User: The target is CRISPR-associated endoribonuclease Cas2: MYDEHYTRLNQYRSLWILVFFDLPTETRKERKIASEFRKKLLDDGFSMFQFSIYIRFCASRENAEVHTKRIRNSLPEHGKIGVMQITDKQFGMMELFYGKKPVETDKPSQQLELF

The starting nanobody, numbered sequentially along its chain: EVQLVESGGRLVRTGGSLRLSCAASGLPADKGSASWFRQAPGKEREVVADIALISGSAWHADFVKGRFTISRDNAKNTVYLQMNSLKPEDTAVYYCARQGTERGQVGLHWGQGTQVTVSS

Modelled complex:
């Protein structure tokens, strides 16, 4: 049972940016480029969700667009890179499994009422 | 265990200044992001500012630009909000939030809030 005091507008206005990438790493130059891209994400407040998937909480759509633009402006020349925004409510609905065992999904935005 | 403790909220006059602090424990001091939110009575919670902890890169909402400044001190695992030129409409409970960066901590962590009241 989630926090009943969490407001609907806040949970629909707060976003997570998910960045998924598959970058070439066959050469030393390619590995350096991939490492620099990961560093840029960390410098911008992203954290690794799992290998090659990075996430960042953004408290508003305007804030999320700032970070999305920074990613667009620093894309590596080669590789696949996906960027999507989901609401904090959607993030909290994510089902996570450890092997075949389900794990508790992190709650959307908060654990206890802040109202 | 993750704990965020806000402090510094109080009553001030219009035009005054305050600095809020958010001390964190149980999270790495230099990973992820931190944010300040506020919620006035009868209003929805709104974001005030955001900072990337490793770099110090900051963002501020338009309604506080030029008046409020978010900053951090990674050595103290603390995030600040410097609030200048305060107006009555800045009256709210101010909350800090930190993005968890470790397995089992992923998601947003919130403090208890600190009351800021700006009198006419």
């Amino acid at each position: 049972m989630y926090d009943e005091h969490y407001t609907r507008l806040n949970q629909y206005r707060s976003l997570w940016i998910l960045v998924f990438f598959d970058l070439p790493t066959e050469t030393r130059k390619e590995r350096k480029i991939a490492s620099e891209f990961r560093k840029k994400l960390l410098d911008d407040g992203f954290s690794m969700f799992q290998f090659s998937i990075y996430i960042r909480f953004c408290a508003s759509r305007e804030n999320a667009e700032v970070h999305t633009k920074r990613i667009r402006n620093s894309l590596p020349e080669h590789g696949k890179i996906g960027v999507m925004q989901i609401t904090d409510k959607q993030f909290g609905m994510m089902e996570l499994f450890y092997g075949k065992k389900p794990v508790e999904t992190d709650k959307p935005s908060q654990q206890l009422e802040l109202f | 265990e993750v704990q965020l403790v806000e402090s510094g909220g109080r009553l001030v006059r219009t035009g005054g200044s305050l600095r809020l602090s958010c001390a964190a424990s149980g999270l790495p001091a230099d990973k992820g992001s931190a944010s300040w939110f506020r919620q006035a009575p009868g209003k929805e919670r709104e974001v005030v500012a955001d900072i990337a902890l490793i770099s110090g890169s900051a963002w501020h909402a338009d309604f506080v630009k030029g008046r409020f400044t978010i900053s951090r001190d990674n050595a103290k695992n603390t995030v600040y909000l410097q609030m200048n030129s305060l107006k009555p409409e800045d009256t709210a409970v101010y909350y800090c939030a930190r993005q968890g960066t470790e397995r089992g901590q992923v998601g947003l962590h919130w403090g208890q809030g600190t009351q800021v009241t700006v009198s006419s």

Expert: All structures and binding outcomes here are computed predictions, not laboratory measurements.

User: What does G100V do in the binder's CDR3?

Expert: G100 has no lasting contact with the target. With valine, the variant is about as likely to bind, by the model. The binder repositions and V100 only grazes target S47, so the added carbons probably find little surface to bury. The starting sequence remains the working design.

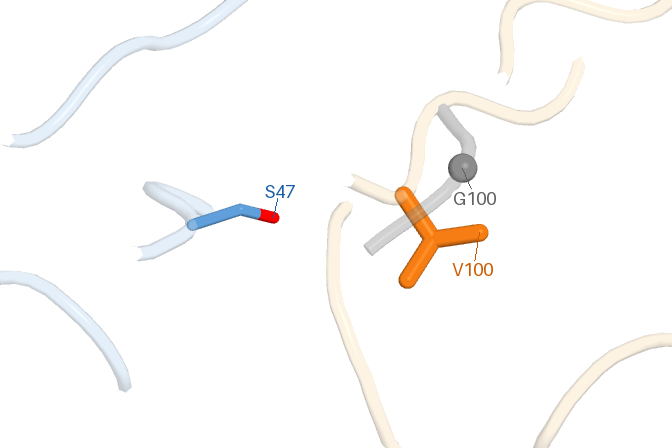
G100V is shown near target S47, with the old residue gray, the new one orange and target residues blue. The close-ups each come from a single predicted structure, whose polar contacts are dashed; some don't hold up in repeat predictions, and the text doesn't count them.

User: What about S55D in CDR2?

Expert: S55 rests against target D43 and hydrogen-bonds to its backbone. The model makes this variant far less likely to bind. It finds no reliable placement for the binder, plausibly because the new carboxylate would repel that of D43. Serine stays.

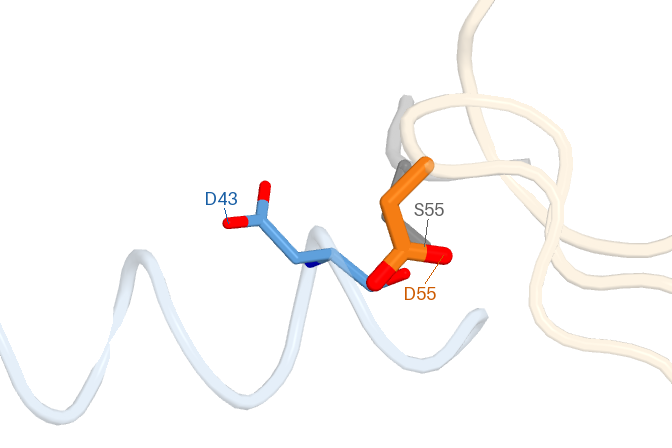
S55D is shown with target D43.

User: And I54R, one position earlier?

Expert: I54 also lies against target D43. Binding becomes more likely, by the model. R54 forms a salt bridge with D43 and leans on target L42, suggesting that a long side chain with a positive tip suits this acidic helix better than a purely nonpolar one. I54R enters the working design.

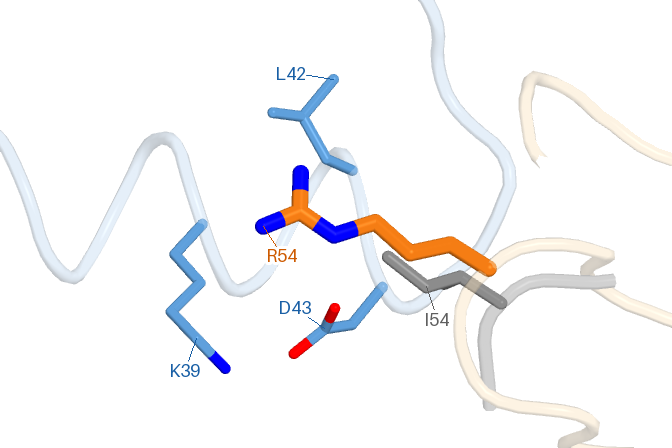
I54R is shown with target K39, L42 and D43.

User: How does G32L/D50W/A52L fare?

Expert: In CDR1, G32 brushes target G45. In CDR2, D50 forms a salt bridge with target R56, and A52 sits against target D44. This variant is predicted to be much less likely to bind, and no dependable complex emerges. Losing the charge pair while enlarging three residues could prevent a close fit, though their effects cannot be separated. None is kept.

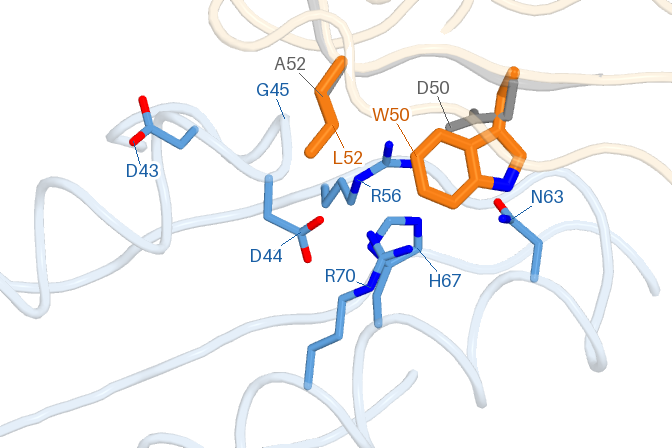
D50W and A52L are laid onto the earlier design's pose, near target D44, R56 and N63.

User: What happens with S55N/R103F/L108H?

Expert: S55 bonds to the backbone of target D43. In CDR3, R103 touches and hydrogen-bonds to target Y98, while L108 lies on target F57. By the model, the combination is less likely to bind.

N55 and H108 retain the old partners, and F103 meets target F49, L96, Y98 and V103. The binder moves, bringing its V106 to target L96 and taking its W59 off target N63. That loss, or a more polar neighbor for F57, may outweigh the new nonpolar contacts. The working design is unchanged.

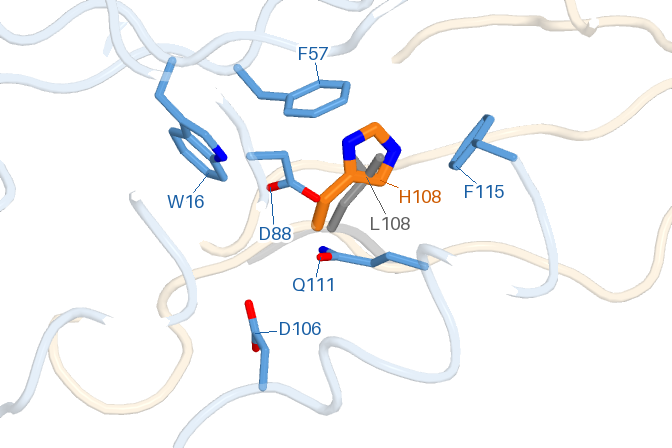
L108H is shown with target residues including W16, F57 and D106.

User: What about G32L/R103M/G107T?

Expert: G32 skims target G45, R103 bonds to target Y98, and G107 in CDR3 lightly touches target W16, F91 and D106. The model rates binding as less likely.

L32 reaches target S47, but M103 and T107 have no stable partners. In the altered pose, binder S57 and W59 gain target R70 and E62, respectively, while binder Q99 loses its contacts with target W16, S47 and R56. Disturbing Q99 may be the cost, although no single replacement can be blamed. All three are dropped.

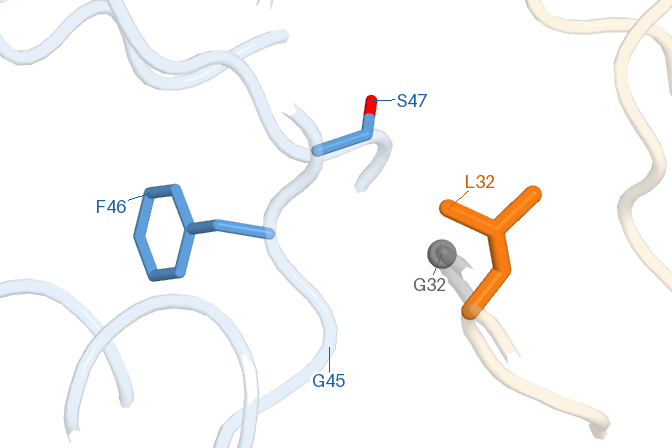
G32L is shown with target G45, F46 and S47.

User: What does W59L do in CDR2?

Expert: W59 lies against N63 on a target helix. With leucine, the binder is far less likely to bind, by the model. No trustworthy pose is available to inspect, but the smaller side chain probably cannot cover the surface that the broad indole ring does. Tryptophan stays.

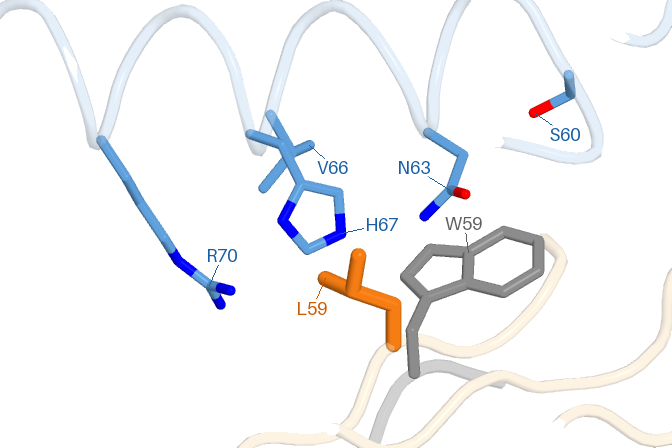
W59L is shown with target residues including N63, V66 and H67.

User: And G32Y?

Expert: G32 makes only glancing contact with target G45. This replacement leaves the design less likely to bind in the prediction. Y32 settles on target S47 and the pose changes. Binder S57 and V106 gain contacts, but binder Q99 loses target R56, T101 loses target S47, and R103 loses its hydrogen bond to target Y98. As with the leucine variants, bulk here may interfere with the neighbors' fit. Glycine is retained.

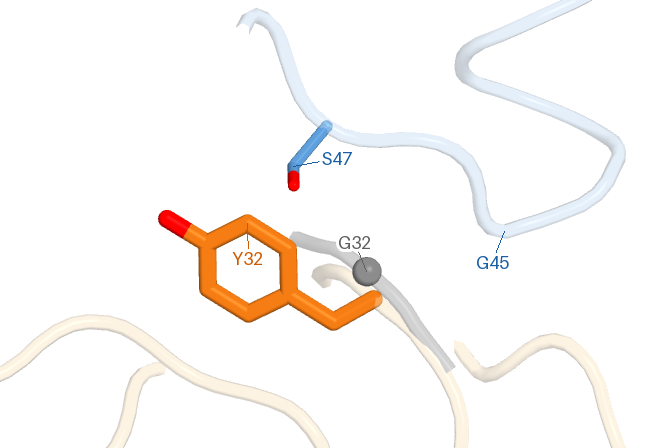
G32Y is shown with target G45 and S47.

User: How does R54V compare?

Expert: R54 touches target L42 and pairs with the charge of target D43. The valine variant is less likely to bind, according to the model. In a shifted pose, V54 touches both residues but cannot form the salt bridge, and binder R103 loses its hydrogen bond to target Y98. Nonpolar contact alone seems a poor substitute, so arginine stays.

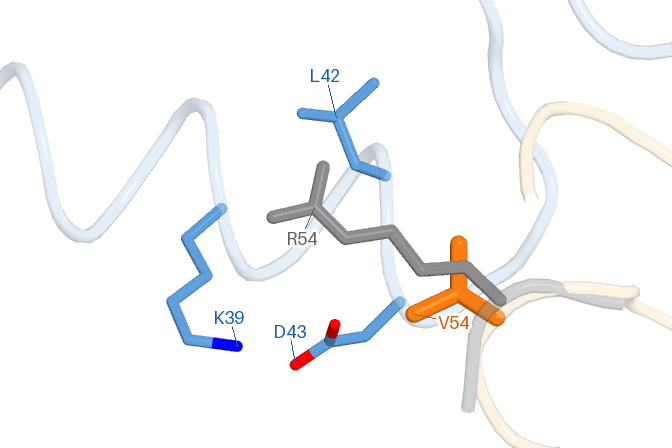
R54V is shown with target K39, L42 and D43.

User: What about D50H/S57D/G107M?

Expert: D50 pairs with target R56, S57 in CDR2 just reaches target R70, and G107 brushes target W16, F91 and D106. Together, the replacements make binding less likely, by the model.

H50 offers R56 a hydrogen bond in place of the salt bridge. D57 forms a salt bridge with R70 but also sits near the negative target D44, and M107 merely grazes W16. The binder shifts, gaining some CDR3 contacts and losing others, along with that between its W59 and target N63. Poorer charge matching is a plausible cause. The working design stands.

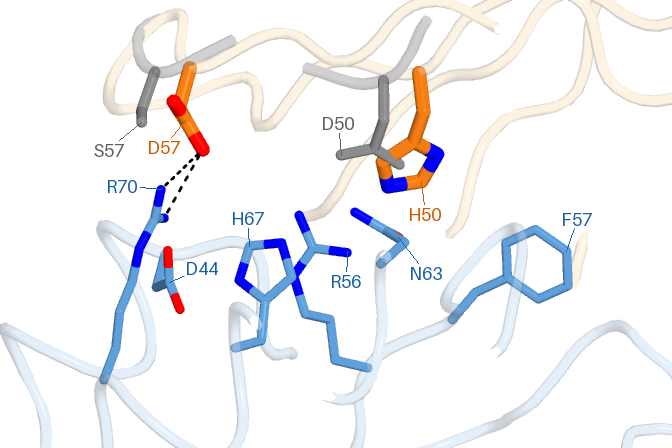
D50H and S57D are shown with target residues including D44, R56 and R70.

User: What happens with R54K?

Expert: R54 supplies the contact with target L42 and the salt bridge to target D43. The model finds lysine about equally likely to support binding. K54 preserves both interactions, although binder Q99 no longer nestles against target F57. Alongside isoleucine and valine, this suggests that positive charge on a long side chain is what matters. The working design keeps R54.

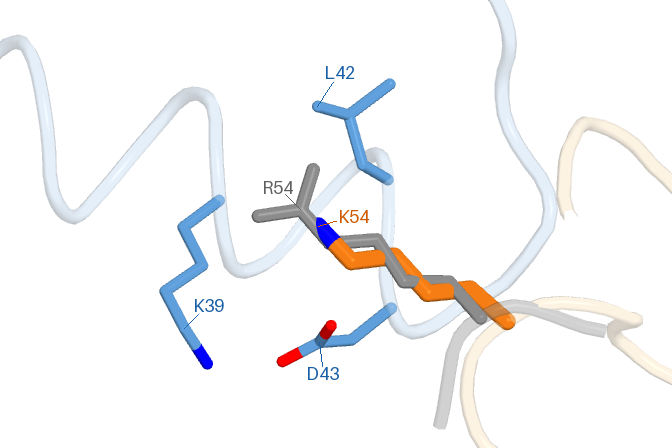
R54K is shown with target K39, L42 and D43.

User: And S55H/G104R/H109E?

Expert: S55 hydrogen-bonds to the backbone of target D43, whereas G104 and H109 in CDR3 have no regular target partners. The variant comes out less likely to bind in the model.

H55 touches D43 without the hydrogen bond, R104 only skims target Y98, and E109 finds no partner. Binder R103 also lets go of Y98, and binder Q99 loses its packing against target F57. The combination appears to give up useful contacts for little return, and it is set aside.

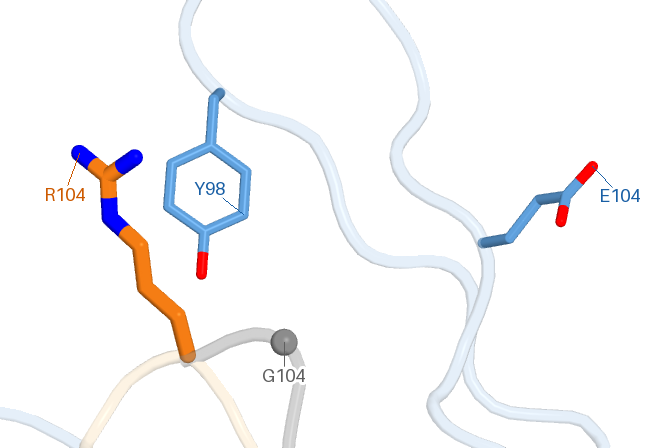
G104R is shown with target Y98 and E104.

User: How does A34S/Q105I/G107R fare?

Expert: Neither A34 in CDR1 nor Q105 in CDR3 consistently touches the target, and G107 only brushes target W16, F91 and D106. By the model, this variant is more likely to bind.

I105 lies against target L96 and V103, R107 forms a salt bridge with D106, and S34 has no steady partner. As the pose adjusts, binder V106 gains target W16, S47 and I55, while binder T101 and R103 release target S47 and Y98. Better nonpolar packing and the charge pair may both contribute, but neither is isolated. All three replacements join I54R in the working design.

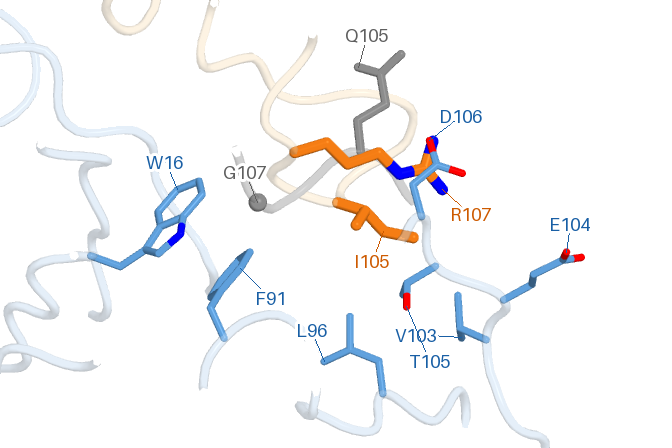
Q105I and G107R are shown with target residues including L96, V103 and D106.

User: What does S57T do?

Expert: S57 makes slight contact with target R70. The predicted likelihood of binding is essentially unchanged. T57 touches R70 just as lightly, so keeping the hydroxyl and adding a methyl group seems to matter little. Serine remains.

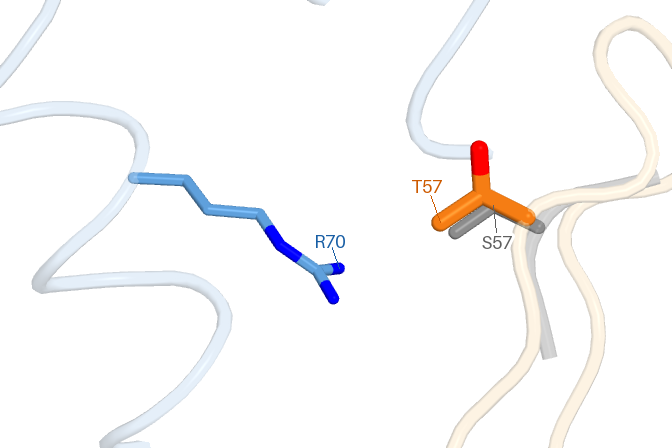
S57T is shown with target R70.

User: What about L108M?

Expert: L108 rests on F57 in a target strand. Methionine makes the design less likely to bind, by the model. M108 keeps F57, adds target W16 and hydrogen-bonds through its own backbone to target D106, while binder V106 loses target S47. These contacts do not readily explain the decline; branched leucine may simply fit better than a flexible chain. L108 is retained.

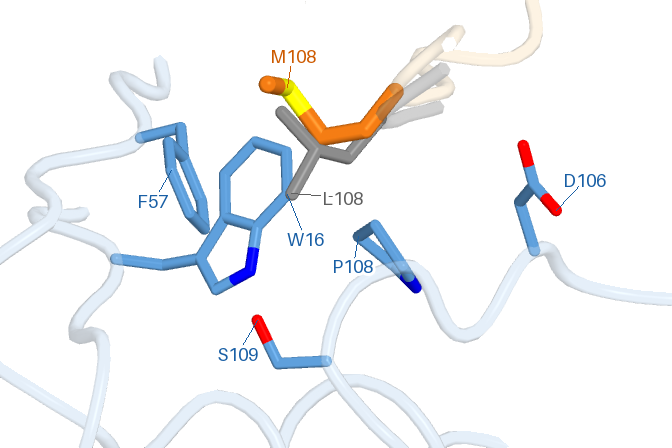
L108M is shown with target residues including W16, F57 and D106.

User: And G32Y/A58I/Q99A?

Expert: G32 grazes target G45 and S47, and A58 in CDR2 has no stable contact. Q99 in CDR3 fits against target W16, R56 and F57, hydrogen-bonding to target S47 and the backbone of target I55 and F57. The model judges this variant far less likely to bind and cannot place it with confidence.

Alanine lacks the amide that lets glutamine both donate and accept hydrogen bonds, which is a likely cause. However, G32Y is unfavorable alone in an earlier design, so Q99A cannot take all the blame. None is carried forward.

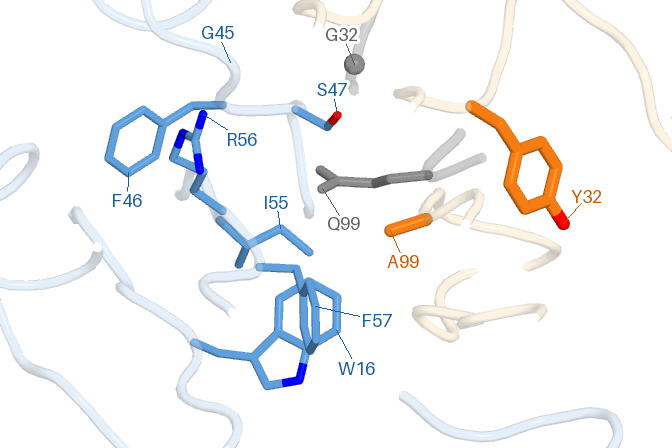
Q99A and G32Y are shown with target residues including S47, I55 and F57.

User: What happens with S33Y in CDR1?

Expert: S33 lightly touches target G45, R56 and F57. Binding is much less likely with tyrosine, by the model. Y33 presses against R56 and F57 and hydrogen-bonds to the F57 backbone, but the pose changes. Binder F37, D50 and R54 lose their packing against target F57, N63 and D43, respectively. The ring may act as a wedge, making its own contacts at the expense of the wider fit. Serine stays.

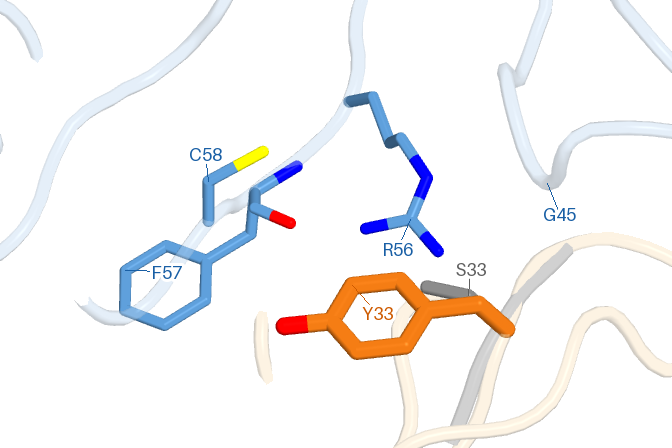
S33Y is shown near target G45, R56 and F57, with the old binder laid onto the new pose.

User: How does K31S compare?

Expert: K31 in CDR1 has no persistent target contact. The variant is more likely to bind, by the model. S31 has no such contact either, so local interactions do not explain the result. Elsewhere, binder R45 gains a backbone hydrogen bond to target N10 and binder W110 meets target Y6, while binder R107 loses its salt bridge to target D106. The effect may be indirect. K31S is kept.

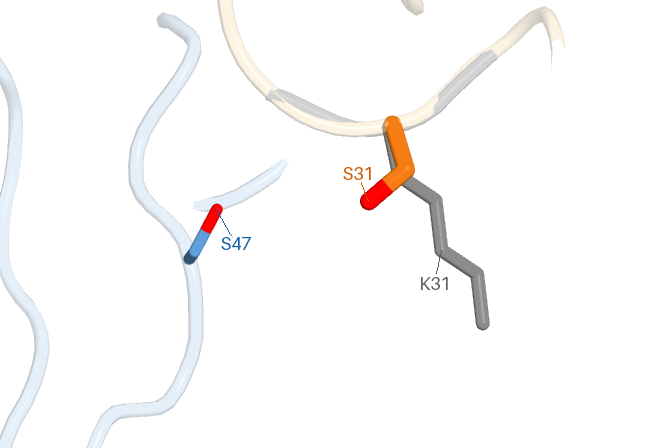
K31S is shown with target S47, with the old binder laid onto the new pose.

User: Which design ranks highest overall?

Expert: The one carrying K31S/A34S/I54R/Q105I/G107R is far more likely to bind than the start, by the model, and its interface is predicted with confidence.

Its sequence is: EVQLVESGGRLVRTGGSLRLSCAASGLPADSGSSSWFRQAPGKEREVVADIALRSGSAWHADFVKGRFTISRDNAKNTVYLQMNSLKPEDTAVYYCARQGTERGIVRLHWGQGTQVTVSS

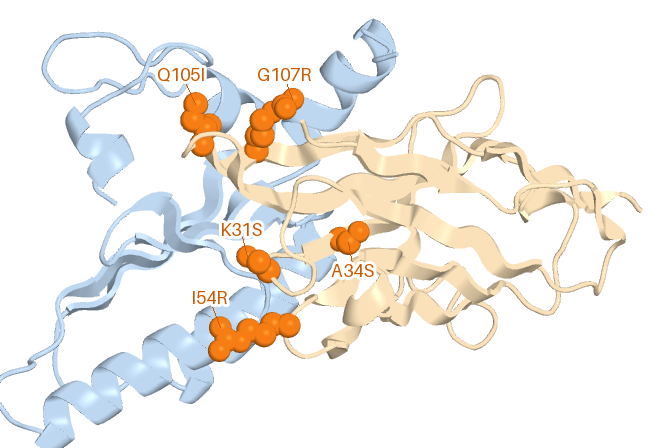
The whole final complex is shown with the target pale blue, the binder pale orange and the side chains that differ from the start as orange spheres.

User: What does this target want from a binder?

Expert: In CDR2, the predictions favor arginine or lysine at 54 to pair with target D43, serine at 55 to bond to that residue's backbone, and tryptophan at 59 against target N63. Binder D50 complements target R56, though it is only replaced in combinations.

In CDR3, the favored design has the Q99 amide bonding to the target's strands, with branched nonpolar residues nearby: I105 on target V103, V106 on target W16 and I55, and L108 on target F57. The framework takes part too, though it is never varied. Its F37 and V47 cover target A59, its E44 pairs with target R13, and its R45 and W110 meet target Y6.

In CDR1, the predictions favor small residues at 31 to 33. They argue against bulk at binder positions 32 and 33, negative charge at 55, a short nonpolar side chain at 54, leucine at 59 and methionine at 108. An added contact appears worthwhile only when the rest of the interface still fits around it.